Student: The target is a hemerythrin-like domain-containing protein from Betaproteobacteria: MNMEWQEKYKIGNADIDASQKALFELSSQIASSDDWMTLRPMIVSLFKHMQTQFELEEALMAQVNFPGAQAHAQDHQNLLARLRDRSMDVGKGHMNKKAIVGVTTDWAHRHVVNQDAELAHYLAAWA

The starting antibody Fv is: VH: QVQLVQSGAEVKKPGSSVKVSCKASGGTFSNFLIHWVRQAPGQGLEWIGRIAPKRDKTNYNQKFKGRATITADKSTSTAYMELSSLRSEDTAVYYCARGTPASFLRFGYWGQGTLVTVSS VL: QIQLTQSPSSLSASVGDRVTITCSASSSVRTIYWYQQKPGKAPKAWIYYTNNLQSGVPSRFSGSGSGTDYTLTISSLQPEDFATYYCQQNEDNIVTFGGGTKVEIK

The predicted pose of the binder on its target:
């Protein structure tokens, strides 16, 4: 359940690494907040941030001809689909913080350590 | 289908060198890592190193650094592993292996292996 | 430079038994891969990303773990599961394998 950024999570692209670090920080803030007025704008920002970051990652994967790009992008779509419903609920005045934190925890502890690590290894071979 | 076909068995004397080839077919060569792994008789798997053929970037197990040289020829889709200053404990089956699109870092495709025997 | 220690180095069990193989890393790793090898054959990819079965791997196999401690489990051992199993990690662009666990059927 630790949403702490670690330097080993860097993939070696400055813009994406900065965006990923900011996403970890936003996810941690959401997990530690109980105030509805504070949470609502953060959750809307979370979805937009994750979507934009995944678009940057997918553009990089295409640019470098990463052979794992399709599988990686599919995982992005699965994460975004789960988060989209929760973000829409917030827009309707309903907050399911546990489900939102579940998506960000799955992203941080599974996607970052598996899918992003593979991209990082590929980029290092190209540097 | 992806296939990795290795060169034939070799018998070498101590102090000499061996160069094993691994020809890839049935897919894209240059965008995948090619790994070399060996297995001495009755022993476990030991990673030697890898190459990224597009940029000729290599990483080695520190145990073999200075003795192992891994290269690739993109025009023939062939990787090579050369091991110098051979000793009897270098007697092993030498494998090449490659990742898959679904998991770049797992060894999903393996060559048939090349037996290298080092004897006086 | 991360060392992987597998336990046990060999085991003998009956058809239908539950078998557990452990893989311990000298420092934290993000994920573990598992391979099956039968005598005279190249290894086969078996489990990737700690708990994902390779296509064609029977559902009686499972993987779990995190950090330094990982397991491969066979829920009901079958005669065709006779093989040696290896774990593998790839942190910091350096690959290491565990020493292997030989599974024998009584």
């Amino acid at each position: 359940m630790n949403m702490e950024w670690q330097e080993k999570y860097k993939i070696g692209n400055a813009d994406i690494d900065a965006s990923q670090k900011a996403l970890f920080e936003l996810s941690s803030q959401i997990a530690s907040s109980d105030d509805w007025m504070t949470l609502r704008p953060m959750i809307v920002s979370l979805f937009k941030h994750m979507q934009t970051q995944f678009e940057l990652e997918e553009a990089l994967m295409a640019q470098v001809n990463f052979p794992g790009a399709q599988a990686h992008a599919q995982d992005h779509q699965n994460l975004l689909a789960r988060l989209r419903d929760r973000s829409m609920d917030v827009g309707k005045g309903h907050m399911n913080k546990k489900a939102i934190v579940g998506v960000t925890t799955d992203w941080a502890h599974r996607h970052v350590v598996n899918q992003d690590a593979e991209l990082a290894h590929y980029l290092a071979a190209w540097a | 289908q992806v296939q990795l076909v290795q060169s034939g068995a070799e018998v070498k004397k101590p102090g000499s060198s061996v160069k094993v080839s691994c020809k890839a077919s049935g897919g894209t060569f240059s965008n995948f890592l090619i790994h070399w792994v060996r297995q001495a008789p009755g022993q476990g798997l030991e990673w030697i190193g890898r190459i990224a053929p597009k940029r000729d970037k290599t990483n080695y197990n520190q145990k073999f650094k200075g003795r192992a040289t891994i290269t690739a020829d993109k025009s023939t889709s062939t990787a090579y592993m050369e091991l110098s200053s051979l000793r009897s404990e270098d007697t092993a089956v030498y494998y090449c292996a490659r990742g898959t699109p679904a998991s770049f870092l797992r060894f999903g495709y393996w060559g048939q292996g090349t037996l290298v025997t080092v004897s006086s | 430079q991360i060392q992987l220690t597998q336990s046990p180095s060999s085991l003998s069990a009956s058809v239908g038994d539950r078998v557990t193989i452990t893989c311990s890393a000298s420092s934290s790793v993000r994920t573990i891969y598992w391979y099956q090898q039968k005598p005279g054959k190249a290894p086969k990819a078996w489990i990737y990303y700690t708990n994902n079965l390779q296509s064609g791997v029977p559902s009686r196999f499972s993987g779990s773990g995190s950090g330094t401690d990982y397991t491969l489990t066979i829920s009901s051992l079958q005669p065709e599961d006779f093989a040696t199993y290896y774990c593998q990690q790839n942190e910091d662009n350096i690959v290491t394998f565990g020493g292997g666990t030989k599974v024998e059927i009584k």

Where do they meet?

Tutor: Mainly along the target's helical stretch from Val113 to Trp126, with further contacts at its Lys8 and the loop around its Pro67. Numbering is sequential along each chain, and antibody residues are marked heavy or light. All structures and binding changes here are computed predictions, not lab measurements.

Student: What happens with heavy Pro101 to Glu plus light Asn93 to Asp?

Tutor: Heavy Pro101 grazes target Pro67 and Gly68, while light Asn93 rests against target His121 and hydrogen-bonds to it. The pair is expected to enhance affinity, so both mutations enter the parent sequence, the best design so far and the basis for the next comparison. The aspartate keeps the same contacts, and the glutamate adds only a faint touch on target Ala71. A carboxylate may suit the histidine, but this variant cannot divide the credit.

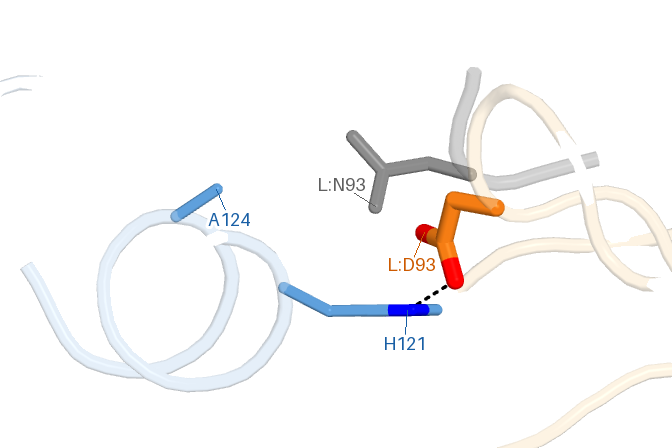
Light Asn93 to Asp beside target His121 and Ala124, with the old side chain gray, the new one orange and the target blue. Only one of the repeated predictions is pictured each time, with dashes for its possible hydrogen bonds; the text goes by what most predictions agree on, which may be fewer bonds.

Student: And light Arg30 to His with light Tyr49 to Leu?

Tutor: The arginine bonds to the backbone of target Lys8 and lies against target Val113. The tyrosine covers target Asn114 and Glu118, hydrogen-bonding to the latter. Replacing both is expected to reduce affinity sharply, and the parent sequence stays. No reliable binding arrangement emerges, so lost hydrogen bonds are only a plausible explanation.

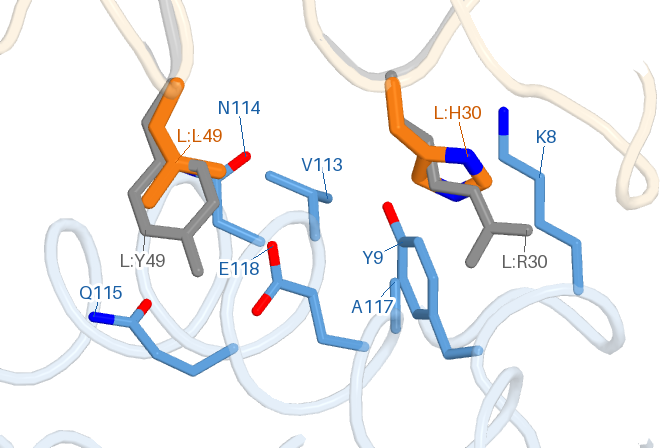
Light Tyr49 to Leu and Arg30 to His, overlaid on the parent pose near target Lys8, Val113, Asn114 and Glu118.

Student: What about heavy Lys57 to Val with light Tyr49 to Ile?

Tutor: The lysine touches target Ala125 and bonds to the backbone of target Ala127; the tyrosine sits against target Asn114 and Glu118. A large reduction in affinity is expected, and neither mutation is kept. The antibody's placement is uncertain. Isoleucine, like leucine, lacks both a ring and a side-chain hydrogen-bond donor, though losing the lysine may also matter.

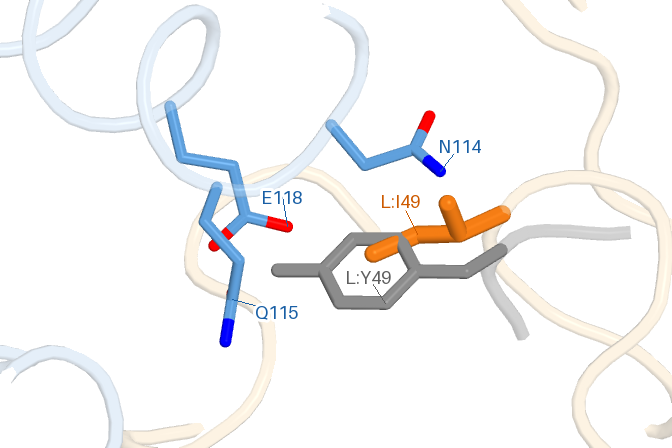
Light Tyr49 to Ile with target Asn114, Gln115 and Glu118.

Student: Suppose we change heavy Arg50 to Pro and heavy Leu105 to Val?

Tutor: The arginine only brushes target Ala125. The leucine, in CDR-H3, nestles against target Glu118 and His121, and its backbone bonds to that glutamate. This variant is expected to reduce affinity greatly and is set aside. Without a dependable pose, the reasons are guesses: valine may be too short, or proline may distort the heavy chain's backbone.

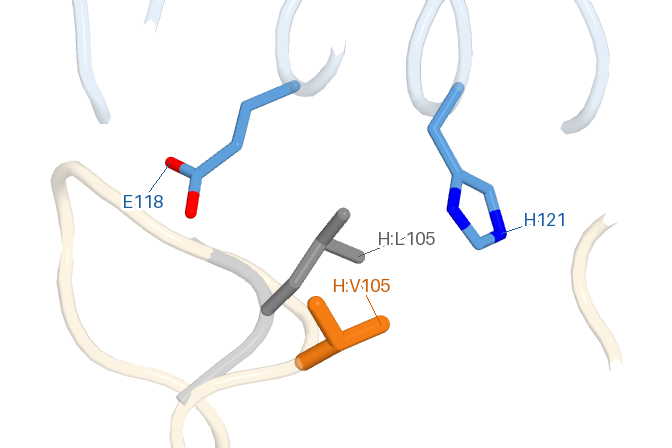
Heavy Leu105 to Val, overlaid on the parent pose beside target Glu118 and His121.

Student: How about heavy Glu101 to Ala with heavy Leu105 to Gly?

Tutor: The glutamate skims target Pro67, Gly68 and Ala71, and the leucine meets target Glu118 and His121. Expected affinity falls steeply, so the parent sequence stands. The new contacts cannot be assigned with confidence. Glycine removes the leucine's packing surface and may loosen the loop, but the alanine could contribute too.

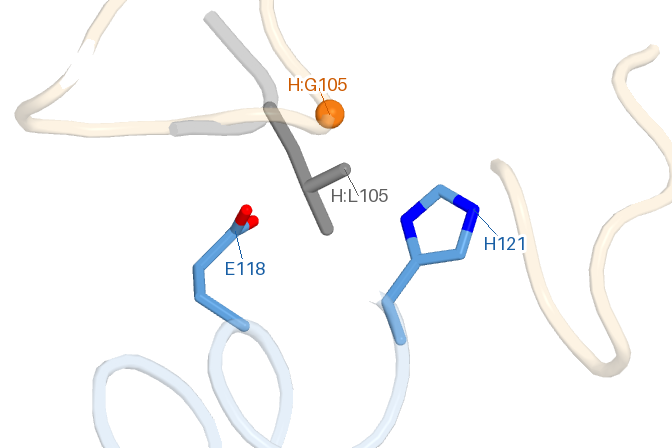
Heavy Leu105 to Gly near target Glu118 and His121.

Student: And heavy Leu105 to Trp with light Glu91 to Leu?

Tutor: Heavy Leu105 lies against target Glu118 and His121, whereas light Glu91 has no consistent target contact. These mutations are expected to reduce affinity severely and are dropped. There is no trustworthy pose to inspect. Tryptophan might crowd the target helix, although the light-chain mutation is not separated from it.

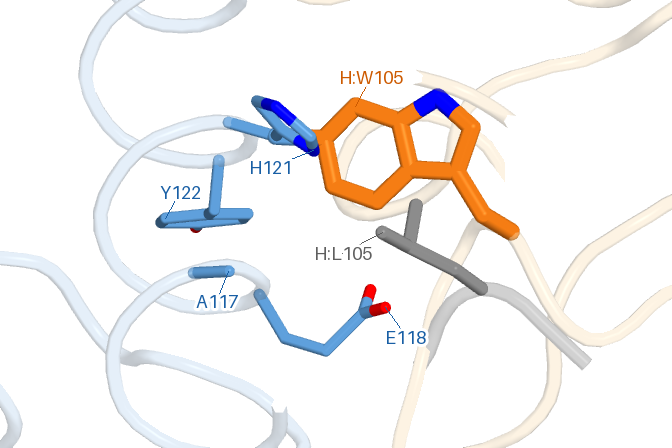
Heavy Leu105 to Trp among target Ala117, Glu118, His121 and Tyr122.

Student: What does heavy Lys54 to Phe do?

Tutor: This CDR-H2 lysine leans on target Trp126. The mutation is expected to enhance affinity greatly, and it joins the parent sequence. Phenylalanine contacts target Tyr122, Ala125 and Trp126, a largely nonpolar patch that probably suits a ring better than a flexible, charged chain. Elsewhere, heavy Asn31 gains a hydrogen bond to target Tyr122, and light Arg30 settles against target Lys8.

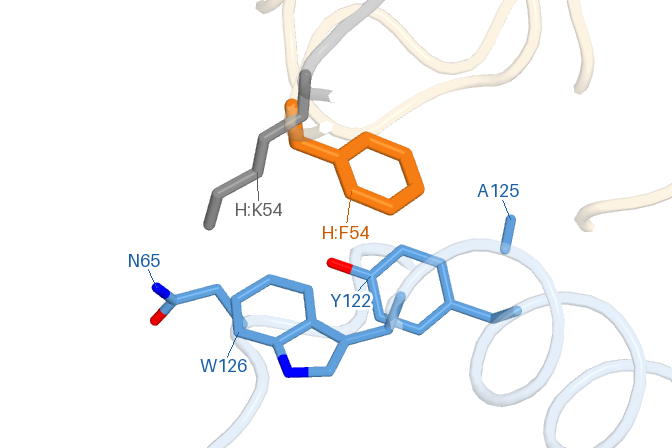
Heavy Lys54 to Phe with target Asn65, Tyr122, Ala125 and Trp126.

Student: And heavy Glu101 to Asn?

Tutor: The glutamate lightly touches target Pro67, Gly68 and Ala71. Asparagine is expected to reduce affinity, so glutamate stays. The same faint contacts remain, and they do not explain the difference.

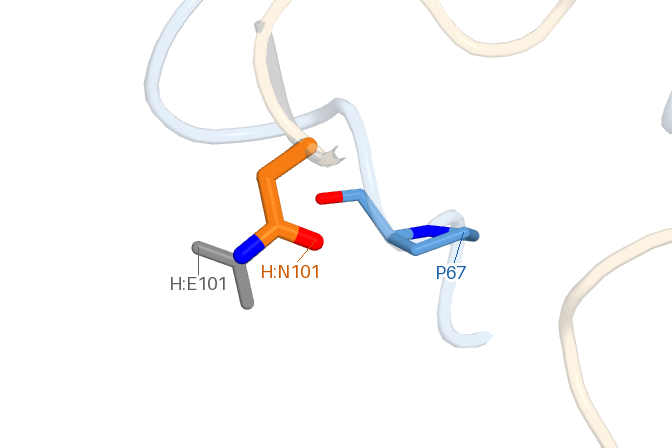
Heavy Glu101 to Asn beside target Pro67.

Student: What about heavy Phe54 to Trp with heavy Ser103 to Asn?

Tutor: The phenylalanine covers target Tyr122, Ala125 and Trp126, and the serine hydrogen-bonds to target Glu118. Reduced affinity is expected, leaving the parent sequence unchanged. Tryptophan reaches the same patch, but asparagine only grazes the glutamate. Hydrogen bonds from heavy Asn31 to target Tyr122 and from light Tyr33 to target Glu118 also disappear. The lost bonds may account for the result, with either mutation potentially responsible.

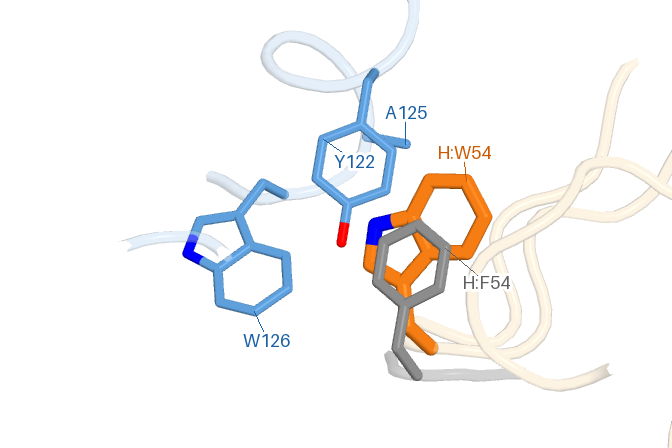
Heavy Phe54 to Trp against target Tyr122, Ala125 and Trp126.

Student: How does heavy Arg106 to Gly with light Tyr49 to Trp fare?

Tutor: The arginine scarcely reaches target Glu118, while the tyrosine bonds to it and lies against both it and target Asn114. Together the mutations are expected to enhance affinity, and both are carried forward. Tryptophan preserves those contacts and adds target Gln115. Unlike leucine or isoleucine, it offers a ring and a donor, which may be what this position needs. The glycine's share is unknown, since it still only brushes the glutamate.

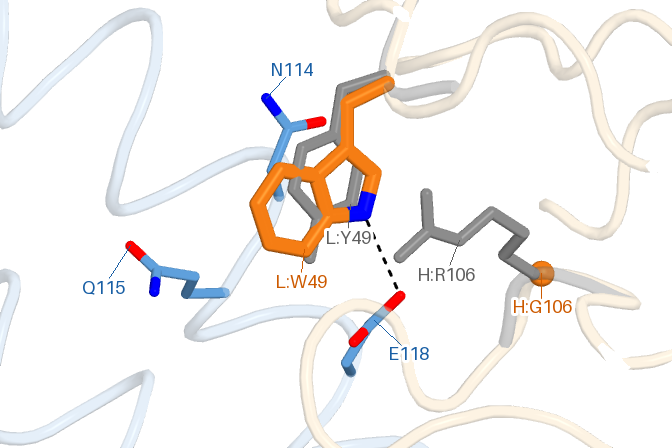
Light Tyr49 to Trp and heavy Arg106 to Gly with target Asn114, Gln115 and Glu118.

Student: And heavy Glu101 to Pro, the starting residue?

Tutor: The glutamate still skims target Pro67, Gly68 and Ala71. Going back is expected to reduce affinity, so the parent sequence holds. Proline makes the same marginal contacts. This isolates a preference for glutamate in the current background, though the contacts offer no reason for it.

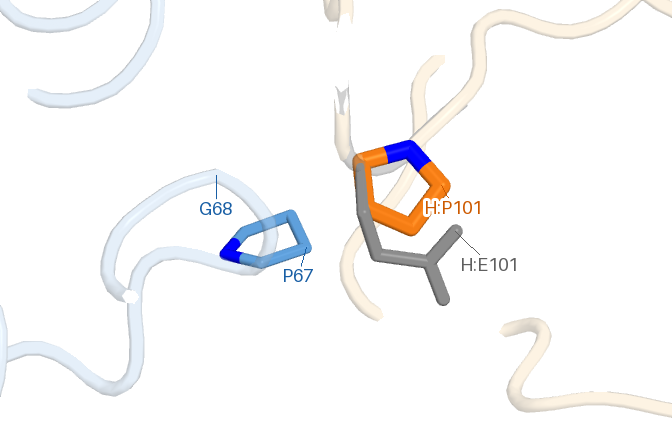
Heavy Glu101 to Pro near target Pro67 and Gly68.

Student: What comes of heavy Leu105 to Tyr with light Asp93 to Glu?

Tutor: Both original residues touch target His121, and the leucine also presses against target Glu118. This pair is expected to reduce affinity sharply and is not kept. Tyrosine retains the backbone bond to target Glu118 but stops packing against it. Light Glu93 hydrogen-bonds to target His121, while the backbone of light Asn90 loses its bond there. A poor fit for the larger ring would agree with the other heavy Leu105 variants, but each carries a second mutation.

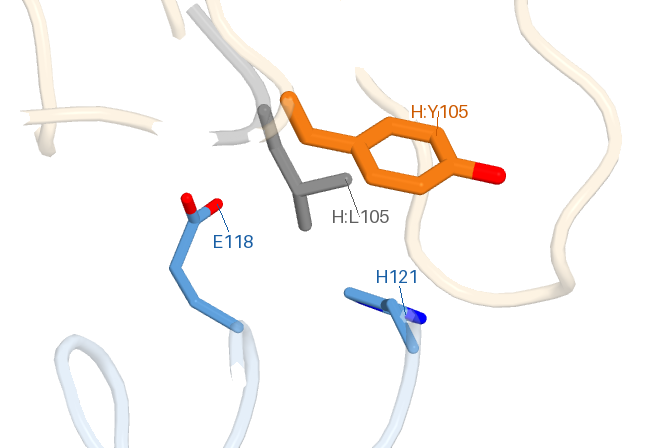
Heavy Leu105 to Tyr beside target Glu118 and His121.

Student: And heavy Phe32 to Leu with light Ser28 to Ile?

Tutor: The phenylalanine rests on target Pro67, and the serine just reaches target Lys8. The expected effect is reduced affinity, so neither mutation is adopted. Both contacts persist, but heavy Asn31 trades its hydrogen bond to target Tyr122 for packing there and a bond to the backbone of target Asn65. Perhaps the proline pairs better with an aromatic face.

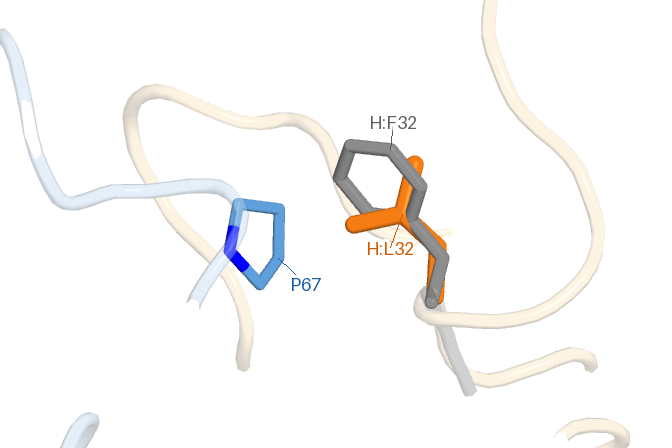
Heavy Phe32 to Leu next to target Pro67.

Student: What about heavy Phe32 to Leu with light Arg30 to Trp?

Tutor: The phenylalanine meets target Pro67. The arginine touches target Val113 and Lys8, bonding to the lysine's backbone despite their like charges. This variant is expected to reduce affinity greatly, and the parent sequence remains. Leucine keeps the proline contact, but tryptophan leaves the lysine and lies against target Val113, Ala117 and His121. Heavy Asn31 and light Asn90 lose their hydrogen bonds to the target. The drop exceeds that of the previous variant, which shares the leucine, suggesting that replacing the arginine is costly.

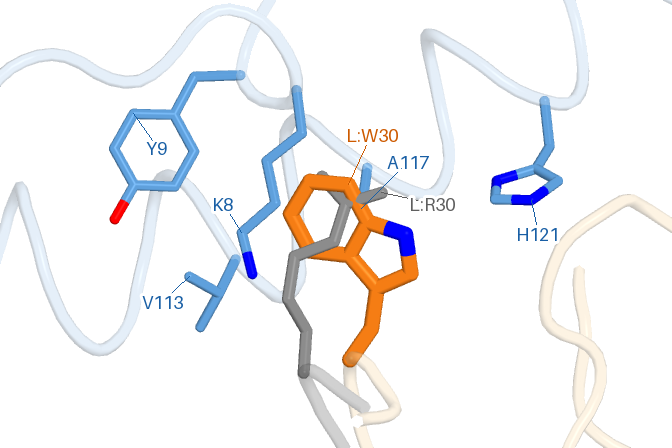
Light Arg30 to Trp among target Lys8, Tyr9, Val113, Ala117 and His121.

Student: Which design comes out best overall?

Tutor: The one with heavy Lys54 to Phe, Pro101 to Glu and Arg106 to Gly, plus light Tyr49 to Trp and Asn93 to Asp. Together these are expected to enhance affinity greatly over the start. Its sequence is: VH: QVQLVQSGAEVKKPGSSVKVSCKASGGTFSNFLIHWVRQAPGQGLEWIGRIAPFRDKTNYNQKFKGRATITADKSTSTAYMELSSLRSEDTAVYYCARGTEASFLGFGYWGQGTLVTVSS VL: QIQLTQSPSSLSASVGDRVTITCSASSSVRTIYWYQQKPGKAPKAWIYWTNNLQSGVPSRFSGSGSGTDYTLTISSLQPEDFATYYCQQNEDDIVTFGGGTKVEIK

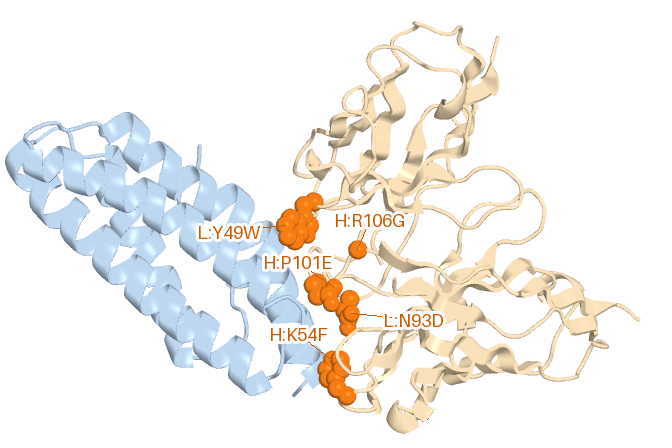
The whole final complex, with the target pale blue, the antibody pale orange and the side chains that differ from the start as orange spheres.

Student: So what does this target want from a binder?

Tutor: The predictions most clearly favor phenylalanine at heavy 54, against target Tyr122, Ala125 and Trp126. They also favor surrounding target Glu118 with hydrogen bonds, from heavy Ser103, the backbones of heavy Phe104 and Leu105, light Tyr33, and an aromatic donor at light 49. Glutamate is preferred at heavy 101, for unclear reasons.

On the less direct evidence of paired mutations, they favor leucine at heavy 105, phenylalanine at heavy 32 against target Pro67, and arginine at light 30 reaching the backbone of target Lys8. With that same caveat, they argue against shrinking or enlarging heavy Leu105, placing aliphatic side chains at light 49, or trading the light Arg30 hydrogen bond for a ring.